# Designing a minibinder against an alphaproteobacterial DUF3052 family protein

Target, a DUF3052 family protein from Alphaproteobacteria: MLAKLQVKGERRLALIGAPEGAIDVPVERAASVGEAEVVVLFVADRAAFDAGIGPLRAEAREDAVLWIAYPKLTGALAGDLHRDVLRVVVRGFGLDTVAQVAIDRDWSALRVKRVVS

Starting minibinder, 76 residues: SIIEMIRDLIEVLKNGKYYAAKDVIYDLFSELGGVYYFGEEEEEEEEDESSQIRYLKRMLRKLLRRLLRYVKRKLQ

Predicted complex (target, then binder):
């Protein structure tokens, strides 16, 4: 799990909006989003994405690995988000999706990078 | 777990849920290879049903090949 998110070596993880037990493994946590090498933003629906994406971009380091975790369409938490929607809407915030992982039964994640012109 | 994901894939395919099937297939690719990188497979915008079916068939064939390699490693 942690290696899939690129949490390796001395990298620290920050979680935003994570449900209880979402990443239930020992991991070094950063003191803040701005200090984390890896950040995971959990978004349960489109409203959560719209509210969280701006602060994520503003607070995260320029070189941080950024993940957006969304509910699987096959899971109990499924709502109005799916990967194809996320891949489109992140572009409106200057981001592009570059990778996908499965986190657990309820969540998958897309890695995003800031678009370079 | 890969077994649970395969069961989910079968269920969504039976119900004709295109986007759910894509979601599960990409998750399976990531579980079998660790991380799915989008540059490896260029996603097409498939809006009509005929094109969606062709895309899913292509993806399922790729998935089957990866699953067979995975199973072969486990049996050996």
């Amino acid at each position: 799990m942690l290696a899939k998110l690129q949490v390796k070596g001395e990298r620290r993880l920050a979680l935003i909006g994570a449900p209880e037990g979402a990443i239930d493994v020992p991991v070094e946590r950063a003191a803040s989003v701005g200090e984390a090498e890896v950040v995971v933003l959990f978004v349960a629906d489109r409203a959560a994405f719209d509210a969280g994406i701006g602060p994520l971009r503003a607070e995260a380091r320029e070189d941080a690995v950024l993940w957006i975790a969304y509910p699987k369409l096959t899971g109990a938490l499924a709502g109005d988000l799916h990967r194809d929607v996320l891949r489109v809407v992140v572009r409106g915030f200057g981001l592009d999706t570059v990778a996908q992982v499965a986190i657990d039964r309820d969540w998958s994640a897309l890695r995003v990078k800031r678009v370079v012109s | 777990s890969i077994i649970e994901m395969i069961r989910d894939l079968i269920e969504v395919l039976k119900n004709g849920k295109y986007y759910a099937a894509k979601d599960v297939i990409y998750d399976l690719f990531s579980e079998l290879g660790g991380v799915y990188y989008f540059g490896e497979e260029e996603e097409e915008e498939e809006e009509d049903e005929s094109s969606q079916i062709r895309y899913l068939k292509r993806m399922l064939r790729k998935l089957l090949r990866r699953l067979l390699r995975y199973v072969k490693r486990k049996l050996q």

The site centres on a target strand running from T97 to A102, with S108 and L110 nearby. Around it lie the target's Y70 to T74 stretch, H82 and D84, and the basic side chains K4, R83, R87 and R105. The starting binder lays helix 2 across this surface, touches T74 and R105 with helix 1, and runs the loop after helix 2 along the strand.

Every structure here is predicted, and every verdict on binding is computed from those structures rather than measured. Each design applies one or more swaps to the parent, meaning the best design so far.

## The binder's loop and helix 1

The F38L mutant is predicted to bind the target about as well as the parent. In the binder's loop, F38 rests against target R87, T97 to Q100, and L110, while its backbone hydrogen-bonds to that of V98. Leucine no longer reaches Q100 or L110 but keeps the rest, which suggests that a smaller hydrophobic side chain can do the job. The parent keeps F38.

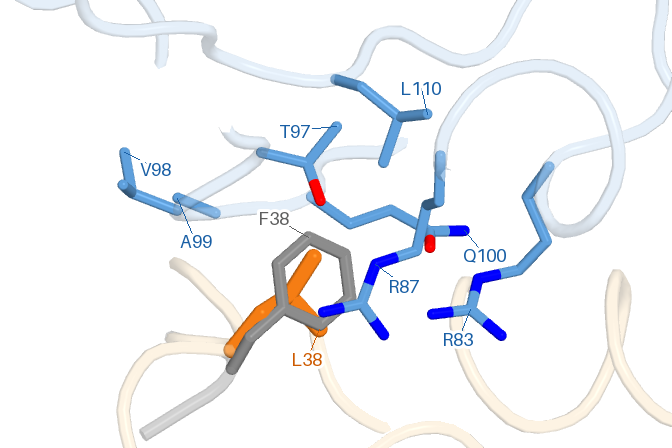
F38L beside target R83, R87, T97 to Q100 and L110, with the old side chain in gray, the new one in orange and target residues in blue. The close-ups each come from a single predicted structure, whose polar contacts are dashed; the discussion ignores those that don't recur across predictions.

The E43D variant's affinity is estimated to be close to the parent's. Binder E43, further along the loop, forms salt bridges with target R83 and R87 but also sits near the like charge of D84. The shorter aspartate cannot be placed reliably, so contacts do not explain the tie. E43 stays.

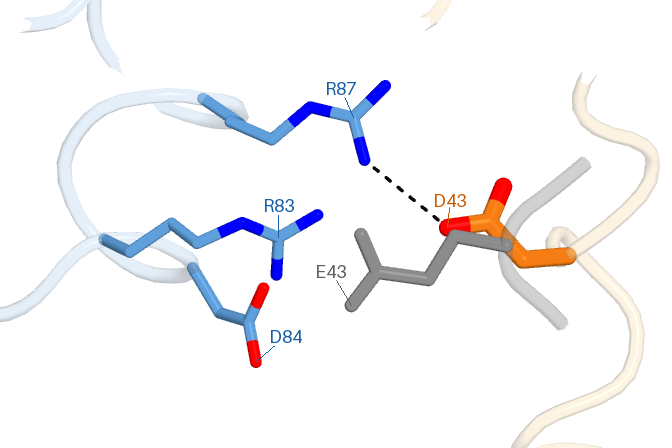
E43D with target R83, D84 and R87.

The predicted binding outcome for E4W, set against the parent, is a wash. On binder helix 1, E4 only grazes target R105, whereas tryptophan lies against it. Aromatic rings often pair well with arginine, but this contact brings no evident benefit, and the swap is dropped.

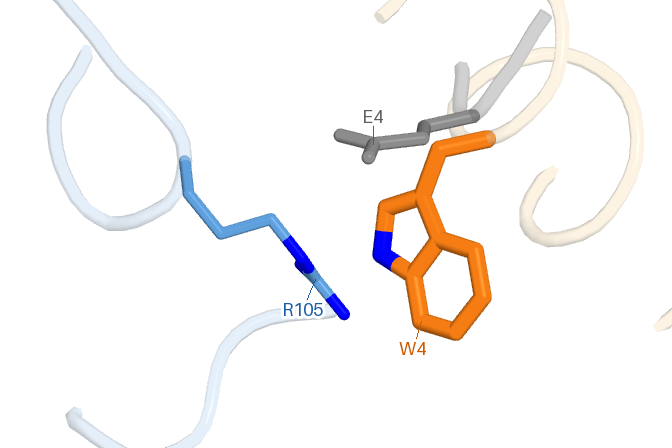
E4W next to target R105.

With V35Y applied, binding is expected to be maintained. Valine at this binder loop position touches target K4 and V101. Tyrosine keeps both, extends to Q6, W67 and A99, and hydrogen-bonds to Q6 and the K4 backbone. Binder D23 also picks up hydrogen bonds to target Q100. The larger footprint does not improve the prediction, so the starting design remains the parent.

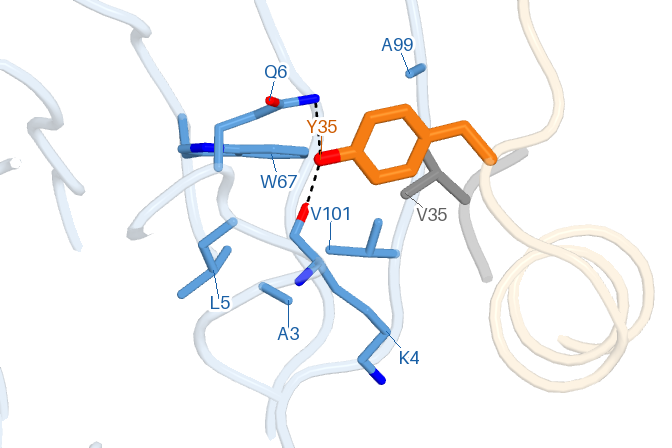
V35Y among target K4, Q6, W67, A99 and V101.

## Helix 2 and the edge of the target strand

The A20L+D23H+V24I+F38Y mutant is expected to bind less avidly than the parent. On the parent's helix 2, A20 touches target L73, V24 touches T74, and D23 hydrogen-bonds to Y70 and the L73 backbone, while the loop's F38 lies on the target strand. All the replacements are bulkier, so crowding is plausible, but their positions are uncertain and no single swap can be blamed. None is kept.

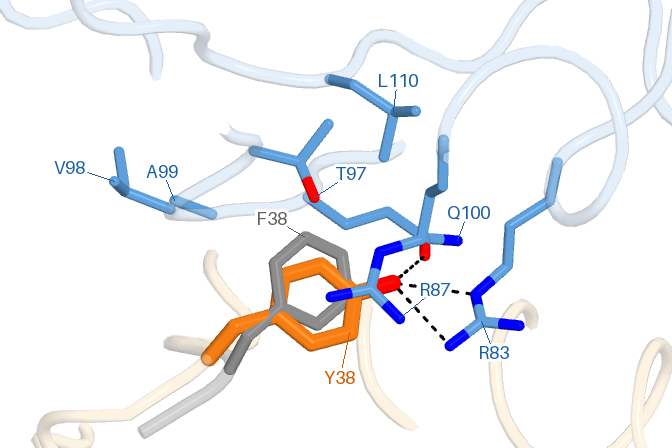
The F38Y swap with target R83, R87, T97 to Q100 and L110.

The Y36E variant's affinity is estimated to be higher than the parent's. Binder Y36 makes a backbone-to-backbone hydrogen bond with target Q100, whereas glutamate only skims V98, A99 and Q100. The benefit may arise elsewhere: binder Y37 now rests on target V98, and binder D23 gains hydrogen bonds to target Q100, although those bonds also accompany the neutral V35Y. The Y36E design becomes the parent.

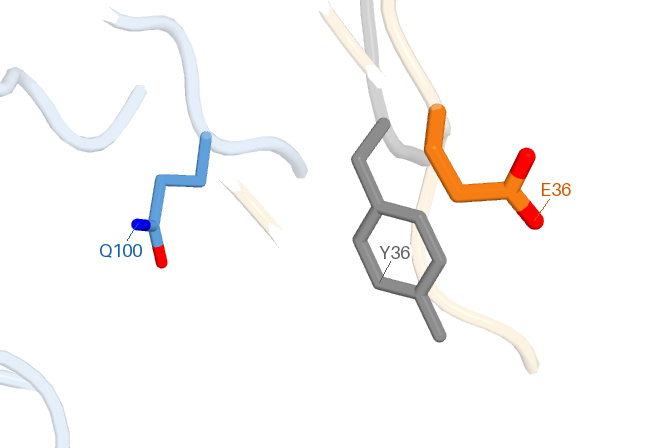
Y36E beside target Q100.

For V35E, the computed binding outcome relative to this parent is a loss. Binder V35 sits against target K4 and V101, while glutamate finds no lasting partner. Nearby, binder Y37 loses its contact with target V98 and A99 and its hydrogen bond to R111. Since tyrosine is tolerated at position 35, a side chain with a nonpolar surface probably helps seat the loop. V35 stays.

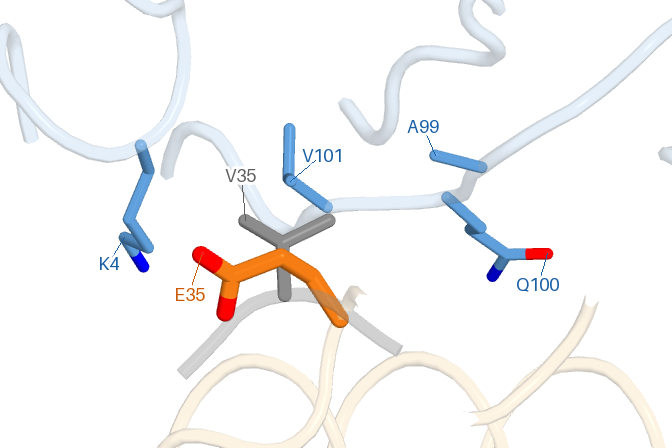
V35E with target K4, A99, Q100 and V101.

With V24L+L32A+E36Y+Y37E applied, predicted binding is sharply reduced. In the parent, Y37 hydrogen-bonds to target Q6 and R111 and lies on V98 and A99. Binder V24 and E36 make only glancing contact, and L32 has no consistent partner on the target. The new residues cannot be located with confidence, which leaves the cause unresolved. The parent is unchanged.

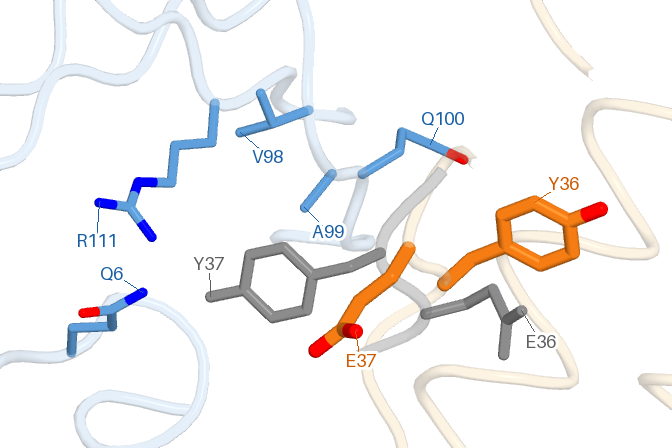
The E36Y+Y37E swaps with target Q6, V98 to Q100 and R111.

The Y26Q+E31W+E36Y+E43D mutant is predicted to bind far less avidly than the parent. On binder helix 2, Y26 leans on target R83 and Q100, and E31 forms a salt bridge with K4. Binder E36 and E43 have little or no contact in this parent. Removing the ring at 26 or the charge at 31 could be costly, but the model gives no dependable placement and neither swap is tested alone. The set is discarded.

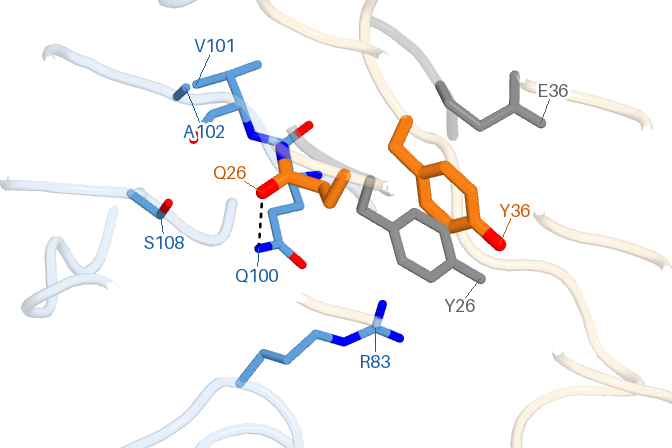
The Y26Q+E36Y swaps with target R83, Q100 to A102 and S108.

## Around target Y70, R83 and D84

The D23Q variant's estimated affinity is higher than the parent's. Binder D23 hydrogen-bonds to target Y70, Q100 and the L73 backbone, and touches R83. Glutamine lies against Y70 and K72 and hydrogen-bonds to S108 and the backbones of P71 and L73, while the backbone hydrogen bond to Q100 persists. Its longer, neutral side chain can both donate and accept hydrogen bonds, which probably suits a pocket lined with backbone groups.

Binder D27 meanwhile trades its salt bridge with target K72 for a hydrogen bond to the A102 backbone. Binder E4 loses a salt bridge with target R105, and binder F38 loses contact with target R87. D23Q is carried forward with Y36E.

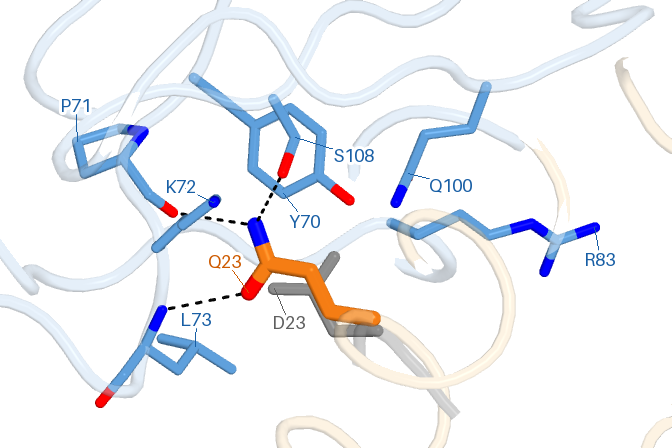
D23Q among target Y70 to L73, R83, Q100 and S108.

The modelled binding outcome for Y19E+L32A+V35E+Y37E, with the parent as the point of comparison, is a loss. Binder Y19 touches target H82 and D84, but glutamate keeps only H82, perhaps because D84 repels it. Binder position 35 gives up target V101, retains A99 and gains a salt bridge with R111. Binder position 37 goes from resting on target V98 and A99 to brushing V98, and position 32 stays off the target. The result agrees with V35E alone, though the other swaps may contribute. None is retained.

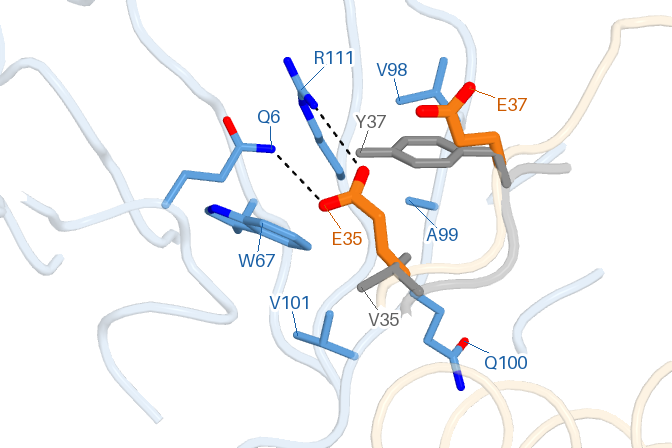
The V35E+Y37E swaps with target Q6, W67, V98 to V101 and R111.

With K22S applied, binding is expected to be reduced. K22, on binder helix 2, forms a salt bridge with target D84 while sitting close to the positive R83. Serine removes that repulsion and hydrogen-bonds to R83, but forfeits the salt bridge. Neighbours shift too: binder Q23 loses its contacts with target Y70 and P71 and leans on L73 and R83, and binder Y19 takes over from A20 against target L73. The lysine may therefore help hold the helix in register, and it stays.

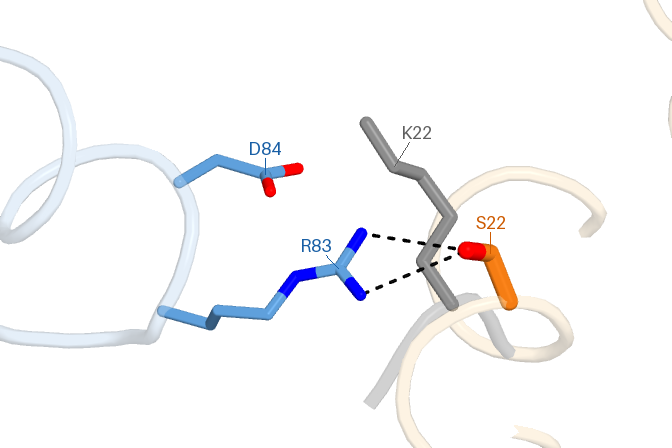
K22S with target R83 and D84.

## Binder position 23 and the loop along the strand

The E11I+Q23D+E36Y+Y37E mutant is expected to bind much less avidly than the parent. It removes the binder glutamine that bonds to target P71, L73 and S108, along with the Y37 ring that covers target V98 and A99. In the parent, E11 has no regular target contact and E36 very little. No reliable arrangement emerges for the new residues. Undoing D23Q plausibly contributes, but its share cannot be separated, and the parent stands.

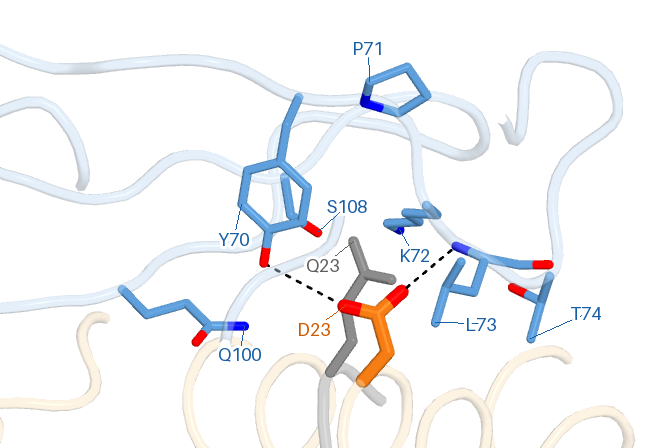
The Q23D swap with target Y70 to T74, Q100 and S108.

The E36Y+Y37E+E43Q+L68K variant's affinity is estimated to be far higher than the parent's. Binder Y36 restores the backbone pairing with target Q100, while E37 only grazes V98 and A99, where tyrosine sits firmly in the parent. Binder position 43 exchanges a salt bridge with target R91 for a backbone hydrogen bond to R87. Position 68, on binder helix 3, has no persistent target contact before or after.

Elsewhere, binder E4 regains its salt bridge with target R105, binder E31 meets target A102, and binder E42 holds target R83 through a backbone hydrogen bond in place of a salt bridge. Binder Y26 and V35 lose contact with target R83 and A99, respectively. The loop may be better seated, but no single swap earns the credit, especially as E36Y+Y37E also appears in designs predicted to be much weaker. All four swaps pass into the new parent.

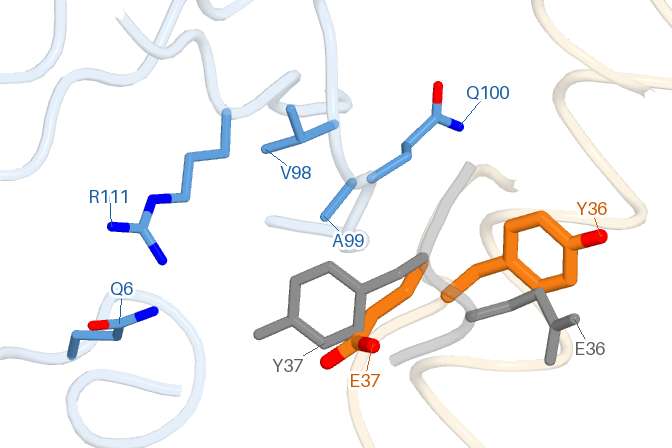
The E36Y+Y37E swaps beside target Q6, V98 to Q100 and R111.

The predicted binding outcome for Q23M, compared with this parent, is a large loss. Binder Q23 nestles against target Y70 and K72 and hydrogen-bonds to S108 and the P71 and L73 backbones. Methionine has a similar length but no amide, and the model cannot settle where it sits. The likely lesson is that this pocket needs polar groups as well as reach. Q23 stays.

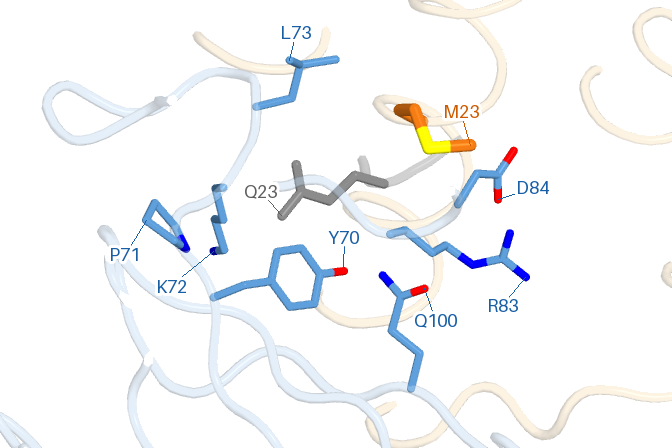
Q23M among target Y70 to L73, R83, D84 and Q100.

With E37V applied, modelled binding is maintained. Glutamate and valine at this binder loop position both make only slight contact with target V98 and A99, which may explain the tie. Binder E4 loses its salt bridge with target R105 and binder E31 its contact with target A102, at no apparent cost. The parent keeps E37.

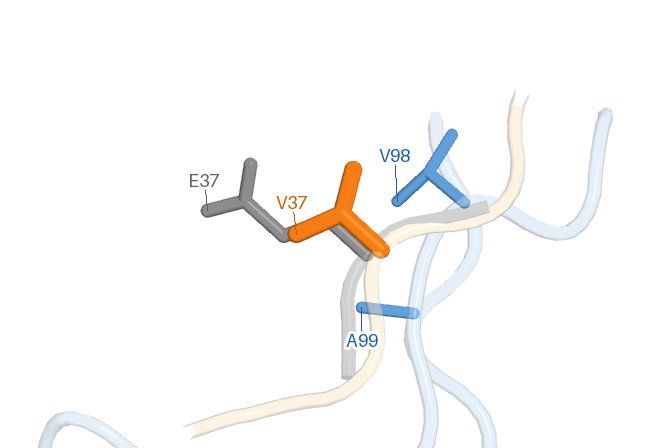
E37V with target V98 and A99.

## What the target wants from a binder

The best design overall is the start plus D23Q+Y37E+E43Q+L68K, with position 36 back at tyrosine. It is predicted to bind far better than the start, and its interface is modelled with confidence.

Final sequence: SIIEMIRDLIEVLKNGKYYAAKQVIYDLFSELGGVYEFGEEEQEEEEDESSQIRYLKRMLRKLLRRLKRYVKRKLQ

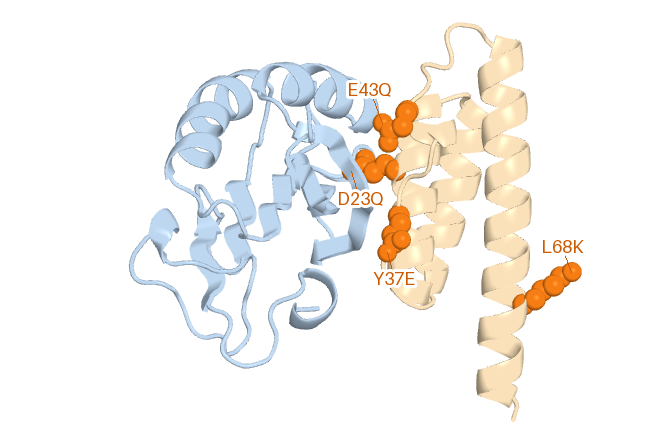
The whole final complex, with the target in pale blue, the binder in pale orange and side chains that differ from the start as orange spheres.

The predictions favor a polar anchor on binder helix 2. Glutamine at 23, bonding to the target's backbone and S108, does better than aspartate and far better than methionine. Lysine at 22, paired with target D84, does better than serine. Binder Y19, Y26, D27, S30 and E31 complete this face, although none is varied alone.

In the binder's loop, the favored design pairs the backbones of Y36 and F38 with target Q100 and V98. Position 38 accepts hydrophobic phenylalanine or leucine, and position 35 accepts valine or tyrosine against target V101. Preferences at 36 and 37 appear to depend on context, so Y36 and E37 are best supported together with Q43 and K68.

The predictions argue against a nonpolar side chain at binder position 23, loss of the positive charge at 22, and glutamate at 35. They show no reward for extra aromatic bulk at 4 or 35.